# Nanobody design against prefoldin subunit 2

The target is prefoldin subunit 2 from Apocrita.

Target sequence: MASDKKSGKSAKSTKSTTEILSEFQMLRNEQRAMANKLSEMEMGLNEHKTVIDTLKNVDPKRKCYRMTGGVLCECIVEDVMPALVTNKEQLIKVIDNLNEQLTKKGIEINEFKEKHNITIQHDMQQPQR

Starting nanobody, numbered sequentially along the chain: QVQLVESGGGLVQAGGSLKVSCAASGRTSGIIFYAWFRQAPGKEREFVSGILGSLITYYADSVKGRFTISRDNTKNTVSLQMDSLKPEDTAVYYCAATSYLDGSVDDVSKYDYWGQGTQVTVSS

A model of the two together, with the target as the first chain:
Amino acid sequence: MASDKKSGKSAKSTKSTTEILSEFQMLRNEQRAMANKLSEMEMGLNEHKTVIDTLKNVDPKRKCYRMTGGVLCECIVEDVMPALVTNKEQLIKVIDNLNEQLTKKGIEINEFKEKHNITIQHDMQQPQR
Amino acid sequence: QVQLVESGGGLVQAGGSLKVSCAASGRTSGIIFYAWFRQAPGKEREFVSGILGSLITYYADSVKGRFTISRDNTKNTVSLQMDSLKPEDTAVYYCAATSYLDGSVDDVSKYDYWGQGTQVTVSS
């Protein structure tokens, strides 16, 4: 929506429309990438929780294999469980960090929109909507 | 309810390769373990391979190193790549799935859902 802000263009604002749109698109791309990564990490965390719980109930002596980077690594449940728990804890930390980054990026994008909406409104209101 | 449909079976020469796939549909979000079983004429249905989530896989000793199970999260499919096939691999291959697993992965009674099977025939 067009902004009703009446503050004028900054005296030091010299960026072209093309540069502004390019920077905005970059910020939006970064936001989308963070959101996609967060969703991926949350899915991984839920999967680790379910797998860990299931492995507690399955035959602990049965050989199994861990899928790591397309390579089969032969394990027994006893050995794989600590690795899964470690991975789960790392996922929790990454998710917490991504949530923080996503919040900061949202604020940055909103500030960018306000700054340049004022610039666009000052130049002339257009039916760009 | 979950439906499992196998595909990809056929006739192949010994030493050859074949990939069978299992498409899962319905309320699949609760499934935690997919497995392949096989049954040759006159024999009991036997465990071949299984996958827990996308993280942990299991193989019967007879197929270890020759078969690879994989799961495609986007297509809700489980595949079994079978390499270095032998005549003794000839069987009907069944896809099985369960929402809860304890005890042995080999135990057919642990699986809630079964496909109708796909025939794999390995000629000498």

All structures and binding outcomes here were predicted by computation, and none was measured.

## 1. L52K/T57V

Predicted binding was far weaker with L52K/T57V in CDR2, and the starting design remained the current lead. Binder Leu52 had rested against Val51, Thr54 and Leu55 on a target helix, while binder Thr57 had shared a backbone hydrogen bond with target Tyr65. The variant could not be placed reliably on the target. A charged lysine on that largely nonpolar patch was a plausible cause, but this variant could not separate the two swaps.

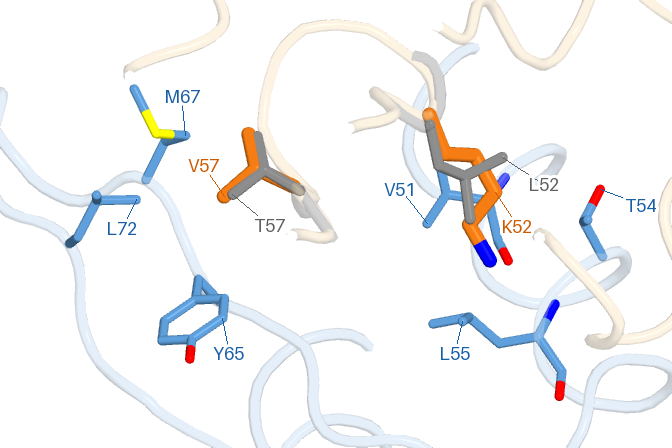
L52K/T57V laid onto the earlier pose near target Val51, Thr54, Leu55 and Tyr65, with old side chains gray, new ones orange and target residues blue. Each close-up shows one of several predicted models, with close polar atoms joined by dashes; the discussion ignores those that don't recur across predictions.

## 2. G53Q

G53Q, also in CDR2, made predicted affinity fall sharply and was dropped. Binder Gly53 had only grazed target Glu47 and Val51, and with glutamine there was no dependable binding mode to examine. A polar amide may have been a poor match for the surface around target Val51.

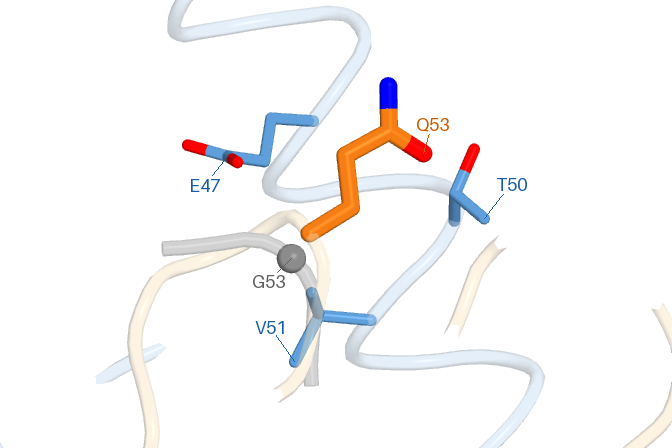
G53Q laid onto the earlier pose, with target Glu47, Thr50 and Val51.

## 3. Y59G

The CDR2 swap Y59G was predicted to be severely damaging, so the current lead stood. Binder Tyr59 had leaned against Tyr65 on a target strand, whereas the glycine variant had no well-defined position on the target. Glycine removes the whole side chain and also frees the backbone, which may have unsettled the segment running alongside that strand.

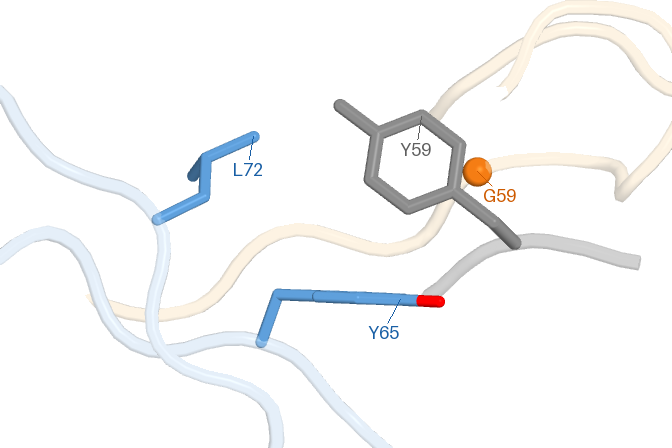
Y59G with target Tyr65 and Leu72.

## 4. V105P

Predicted affinity rose with V105P in CDR3, and this variant became the current lead. Binder Val105 had made only glancing contact with Val58 and Arg62 in a target loop. Proline sat firmly against target Arg62. Its ring offers a compact nonpolar surface and restricts the backbone, so it may have both improved the fit and steadied CDR3.

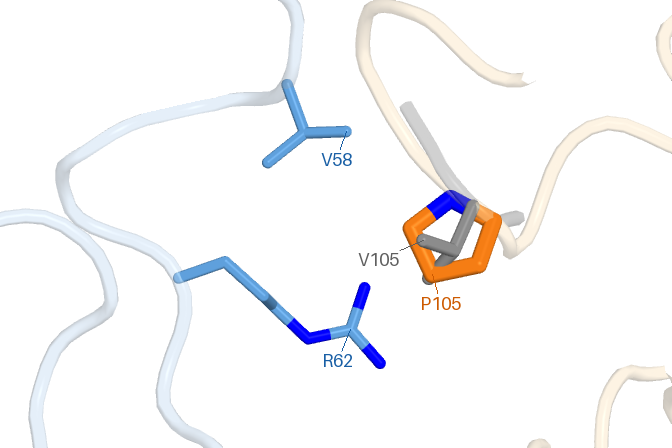
V105P with target Val58 and Arg62.

## 5. G53Q

Repeated on the Pro105 background, G53Q again gave much weaker predicted binding and was discarded. The light contact of binder Gly53 with target Glu47 and Val51 once more gave way to an uncertain placement of the whole nanobody. The gain in CDR3 evidently could not offset glutamine at this CDR2 position.

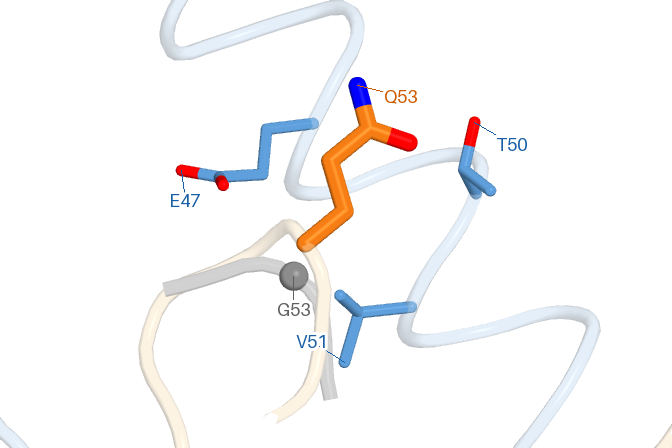
G53Q overlaid on the earlier pose beside target Glu47, Thr50 and Val51.

## 6. Y58F

Y58F in CDR2 was predicted to be advantageous and joined Pro105 in the current lead. Binder Phe58 touched the same target residues as the tyrosine had in the preceding lead: Arg62, Cys64 and Val77. Nearby, binder Ile56 gained contact with target Leu84. The swap removed only a hydroxyl, so a plain aromatic ring may have suited this partly nonpolar site better, although the contacts alone gave little explanation.

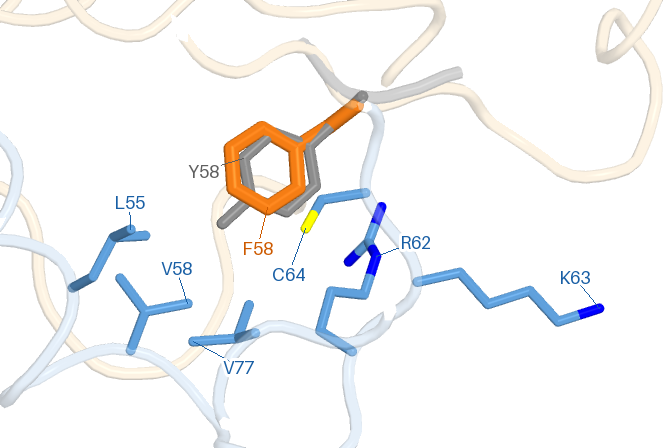
Y58F among target residues including Arg62, Cys64 and Val77.

## 7. I56W/F58Y

With I56W/F58Y in CDR2, predicted affinity fell steeply, and neither swap was kept. Binder Ile56 had nestled against target Cys64, Arg66, Val80 and Leu84. Tryptophan retained these and reached target Val51, Leu55 and Cys75, while the restored binder Tyr58 traded target Val77 for Val58. Binder Thr57 and Lys64 gained hydrogen bonds to target Tyr65.

However, binder Leu55 lost its hold on target Glu47, His48 and Val51. The bulky indole may have displaced its neighbor from the helix, but the variant also undid the favorable Y58F, so the loss could not be assigned to one swap.

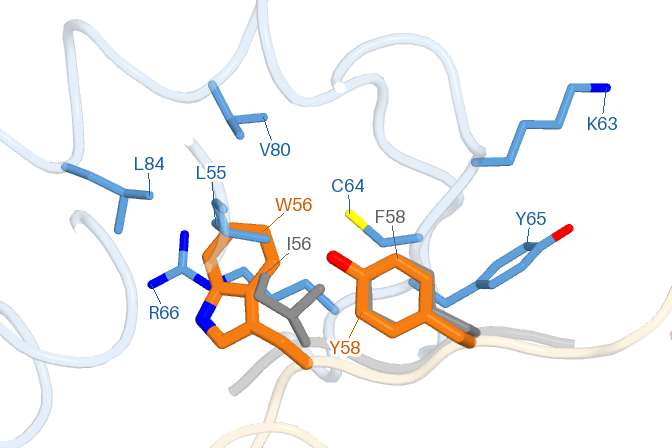
I56W/F58Y with target residues including Leu55, Cys64, Arg66, Val80 and Leu84.

## 8. L52K

On its own, L52K was predicted to be highly damaging and was not adopted. The contacts of binder Leu52 in CDR2 with target Val51, Thr54 and Leu55 were lost to view, as no trustworthy complex emerged. Burying a charge against such residues is costly, which probably explained the result. It also suggested that lysine could have accounted for the outcome of variant 1, leaving T57V unresolved.

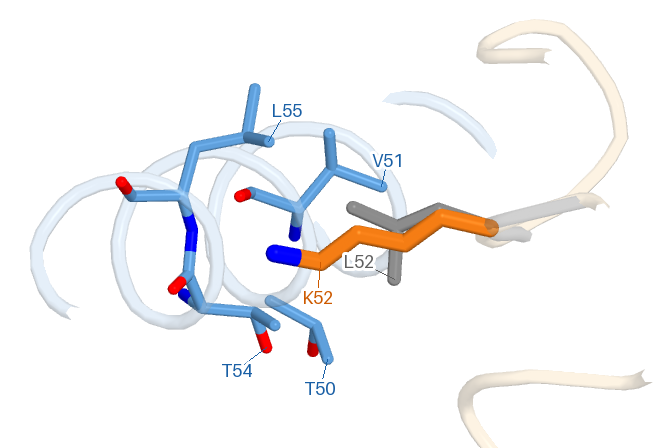
L52K laid onto the earlier pose, with target Thr50, Val51, Thr54 and Leu55.

## 9. S104R

Predicted binding was weaker with S104R in CDR3, and the current lead kept its serine. Binder Ser104 had brushed target Arg62, but arginine found no consistent partner. Binder Asp102 lost contact with target Asn57, and binder Gly103 lost its backbone hydrogen bond to target Asp59, although binder Leu101 picked up target Thr54. A long, positive side chain near target Arg62 may have shifted the loop out of alignment.

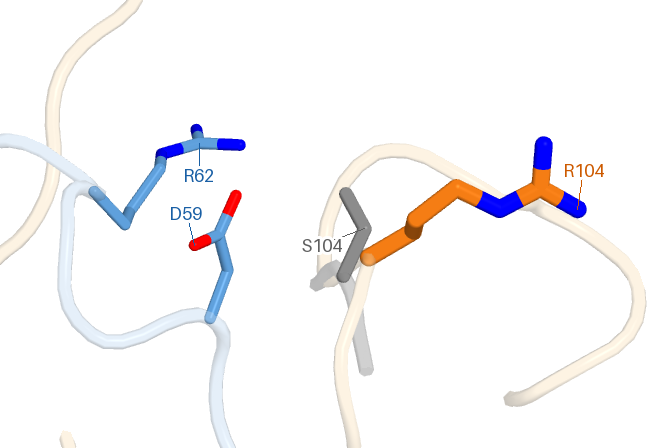
S104R with target Asp59 and Arg62.

## 10. G53L/T57L

The CDR2 pair G53L/T57L gave stronger predicted binding, and both swaps entered the current lead. Where binder Gly53 had scarcely reached the helix, leucine lay against target Glu47, Thr50 and Val51. Binder Leu57 preserved the backbone hydrogen bond to target Tyr65 and added contact with target Leu72. Binder Ile56 no longer reached target Leu84.

Both leucines added nonpolar contact, and neither could be credited alone. Position 53 could evidently hold a sizable side chain in this setting, so glutamine's problem had more likely been polarity or shape than size.

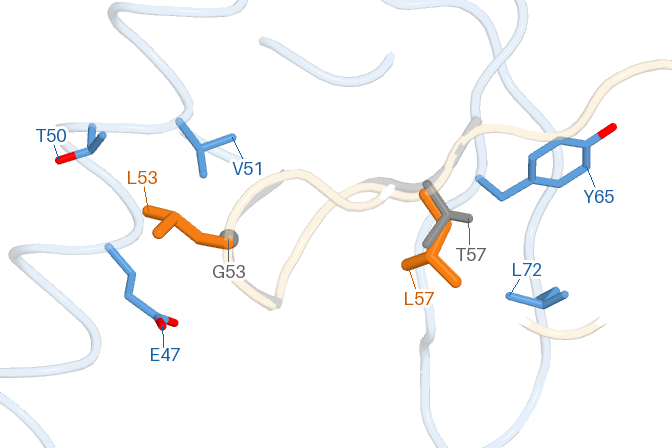
G53L/T57L with target Glu47, Thr50, Val51, Tyr65 and Leu72.

## 11. L55W

L55W in CDR2 lowered predicted affinity and was set aside. Like the leucine, binder Trp55 contacted target Glu47, His48 and Val51. It added contact with target Leu84, a hydrogen bond to target Glu47 and a backbone hydrogen bond with target Met67. However, binder Ser54 lost its own hydrogen bond to target Glu47, and binder Ile56 exchanged target Val80 for Leu55. The large ring seemed to gain its contacts by disturbing its neighbors.

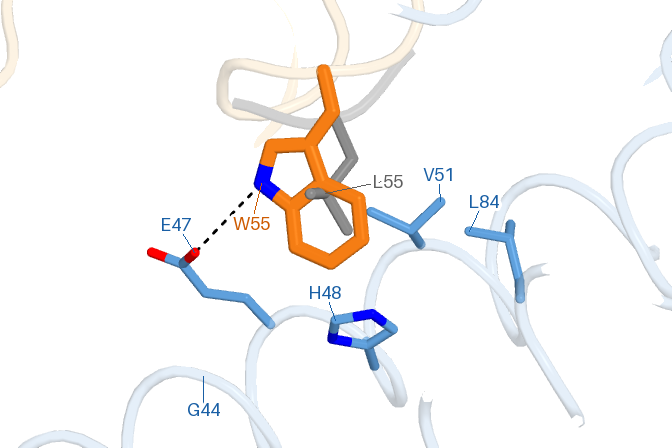
L55W with target residues including Glu47, His48, Val51 and Leu84.

## 12. I56Y

Predicted affinity fell with the CDR2 swap I56Y, leaving the current lead unchanged. Tyrosine kept the contacts of binder Ile56 with target Cys64, Arg66 and Val80 and extended to target Val51, Leu55 and Leu84. Meanwhile, binder Leu53 lost target Val51, binder Leu55 lost target His48, and the hydrogen bond from binder Ser54 to target Glu47 disappeared. As in the tryptophan variant, an aromatic ring here appeared to lever the preceding residues away from the helix.

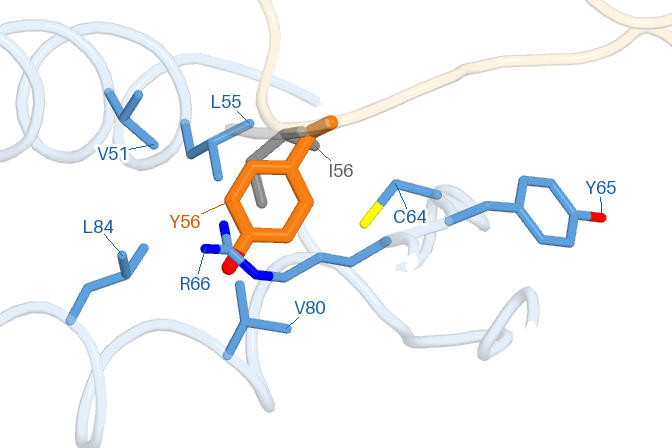
I56Y with target residues including Val51, Leu55, Cys64, Arg66 and Val80.

## 13. I32Y

In CDR1, I32Y was predicted to be damaging and was not carried forward. Binder Ile32 had touched target Thr54, whereas tyrosine met target Thr50, a helical turn away. Binder Ile56 and Leu101 gained contacts with target Leu55 and Thr54, respectively. These shifts did not explain the decline, though the ring may have been too bulky for the site.

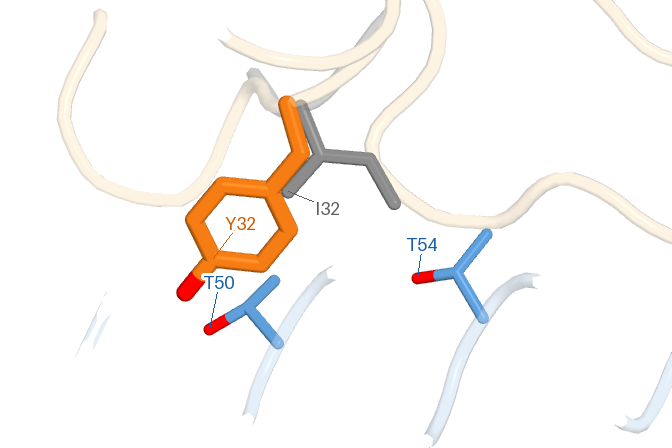
I32Y with target Thr50 and Thr54.

## 14. G103I

The G103I variant had weaker predicted binding, so glycine stayed in CDR3. Binder Gly103 had formed backbone hydrogen bonds with target Asn57 and Asp59. Isoleucine replaced these with side-chain contacts to target Thr54 and Val58, while binder Leu101 and Asp102 lost target Val58 and Asn57, respectively. Glycine probably allowed a close backbone approach that a branched residue could not match.

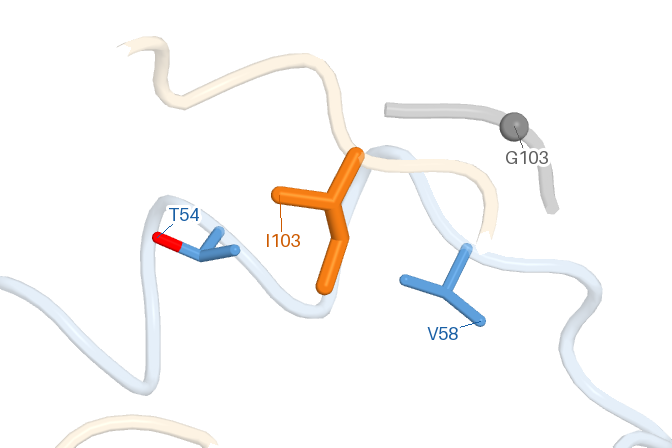
G103I with target Thr54 and Val58, the old binder laid onto the new pose.

## 15. L55H/L101K

L55H/L101K, spanning CDR2 and CDR3, caused a large fall in predicted affinity and was dropped. Binder His55 hydrogen-bonded to target Glu47 and still touched target Val51, but lacked leucine's nonpolar contacts with target Glu47 and His48. Binder Lys101 gave up leucine's contact with target Val58 and formed a backbone hydrogen bond to target Asn57. Hydrogen bonds from binder Ser54 to target Glu47 and from binder Gly103 to target Asp59 also vanished. Trading nonpolar contact for polar groups was probably costly, though each swap's share was unknown.

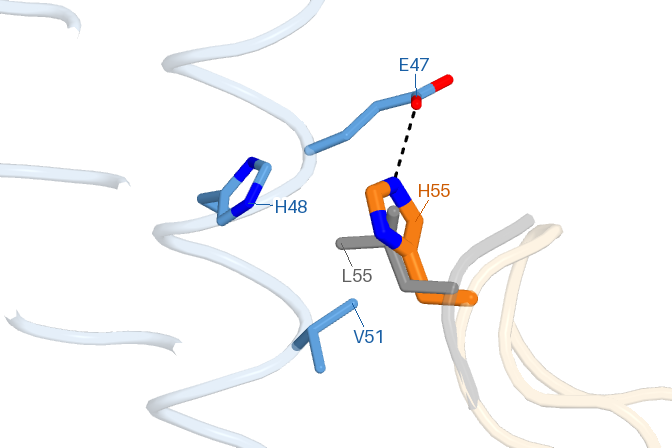
The L55H swap with target Glu47, His48 and Val51.

## 16. I32V

I32V in CDR1 was predicted to be tolerated, with no clear gain, and the current lead retained isoleucine. Binder Val32 contacted target Thr50 in place of Thr54. Tyrosine had made the same switch with a poorer result, suggesting that a compact side chain mattered more than which threonine it met.

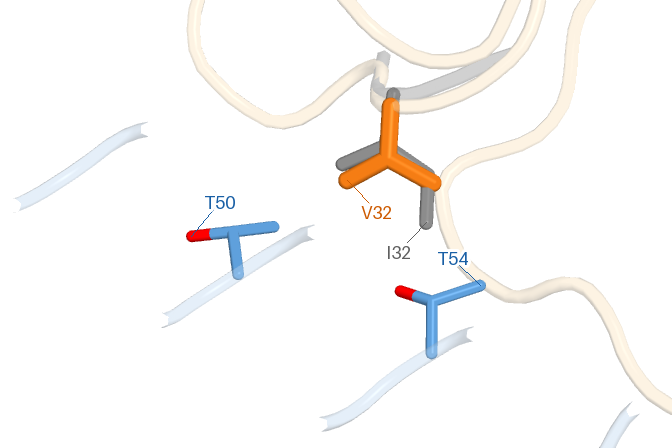
I32V with target Thr50 and Thr54.

## 17. Y59S

Predicted affinity was essentially unchanged by Y59S in CDR2, and the current lead kept tyrosine. Binder Ser59 only skimmed target Arg62 and Tyr65, giving up the ring's firmer contact with the latter. Binder Phe58 gained contact with target Val77, and binder Ser104 a hydrogen bond to target Arg62. The ring thus appeared dispensable here. Glycine's earlier effect may have reflected backbone flexibility, although that swap was made on the starting design.

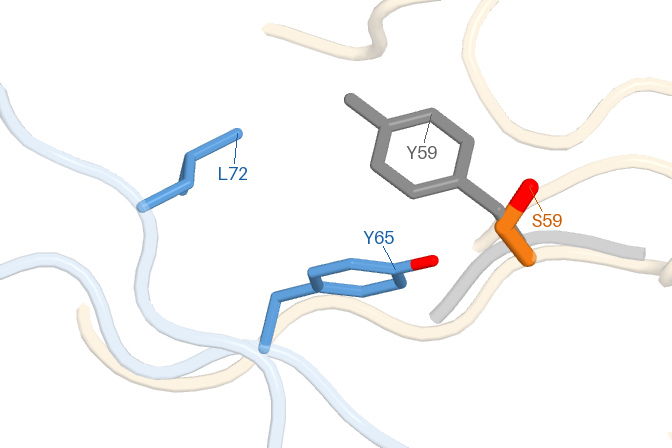
Y59S with target Tyr65 and Leu72.

## The best design and what the target favors

The best design came from variant 10 and carried G53L/T57L/Y58F/V105P. Its predicted binding was far stronger than that of the starting nanobody, and its interface was modelled with confidence.

Final sequence: QVQLVESGGGLVQAGGSLKVSCAASGRTSGIIFYAWFRQAPGKEREFVSGILLSLILFYADSVKGRFTISRDNTKNTVSLQMDSLKPEDTAVYYCAATSYLDGSPDDVSKYDYWGQGTQVTVSS

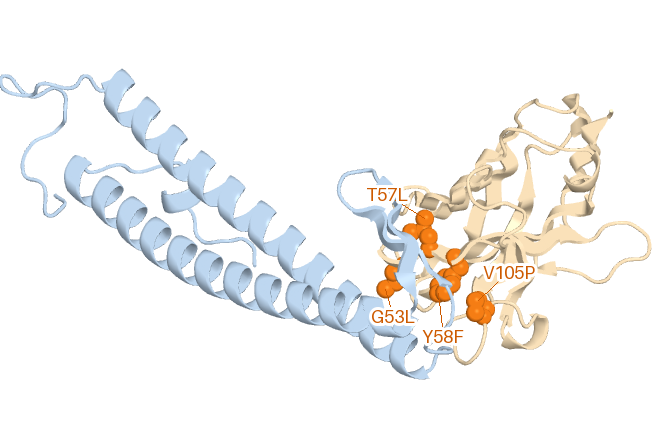
The whole final complex, with the target pale blue, the binder pale orange and side chains that differ from the start as orange spheres.

The predictions favored a largely nonpolar CDR2 as the core of the interface. Binder Leu52, Leu53 and Leu55 covered the target helix from Glu47 to Leu55, with binder Ser54 hydrogen-bonded to target Glu47. Binder Ile56 and Phe58 flanked target Cys64, and binder Leu57 paired its backbone with target Tyr65 while reaching target Leu72. The leucines at 53 and 57 were supported only as a pair.

In CDR3, the predictions favored glycine at binder position 103 for backbone bonding to target Asn57 and Asp59, and proline at 105 against target Arg62. Binder Leu101 covered target Val58. Salt bridges, never tested by a swap, joined binder Asp106, Asp61 and Lys64 to target Arg62, Lys63 and Glu74, respectively. Binder position 32 accepted isoleucine or valine, and position 59 tyrosine or serine.

The predictions argued against lysine at binder position 52, glutamine at 53, glycine at 59, isoleucine at 103, arginine at 104, the combination of His55 and Lys101, and large aromatics at 32, 55 or 56. Overall, they favored moderately sized nonpolar side chains that added contact while leaving their neighbors and the backbone hydrogen bonds in place.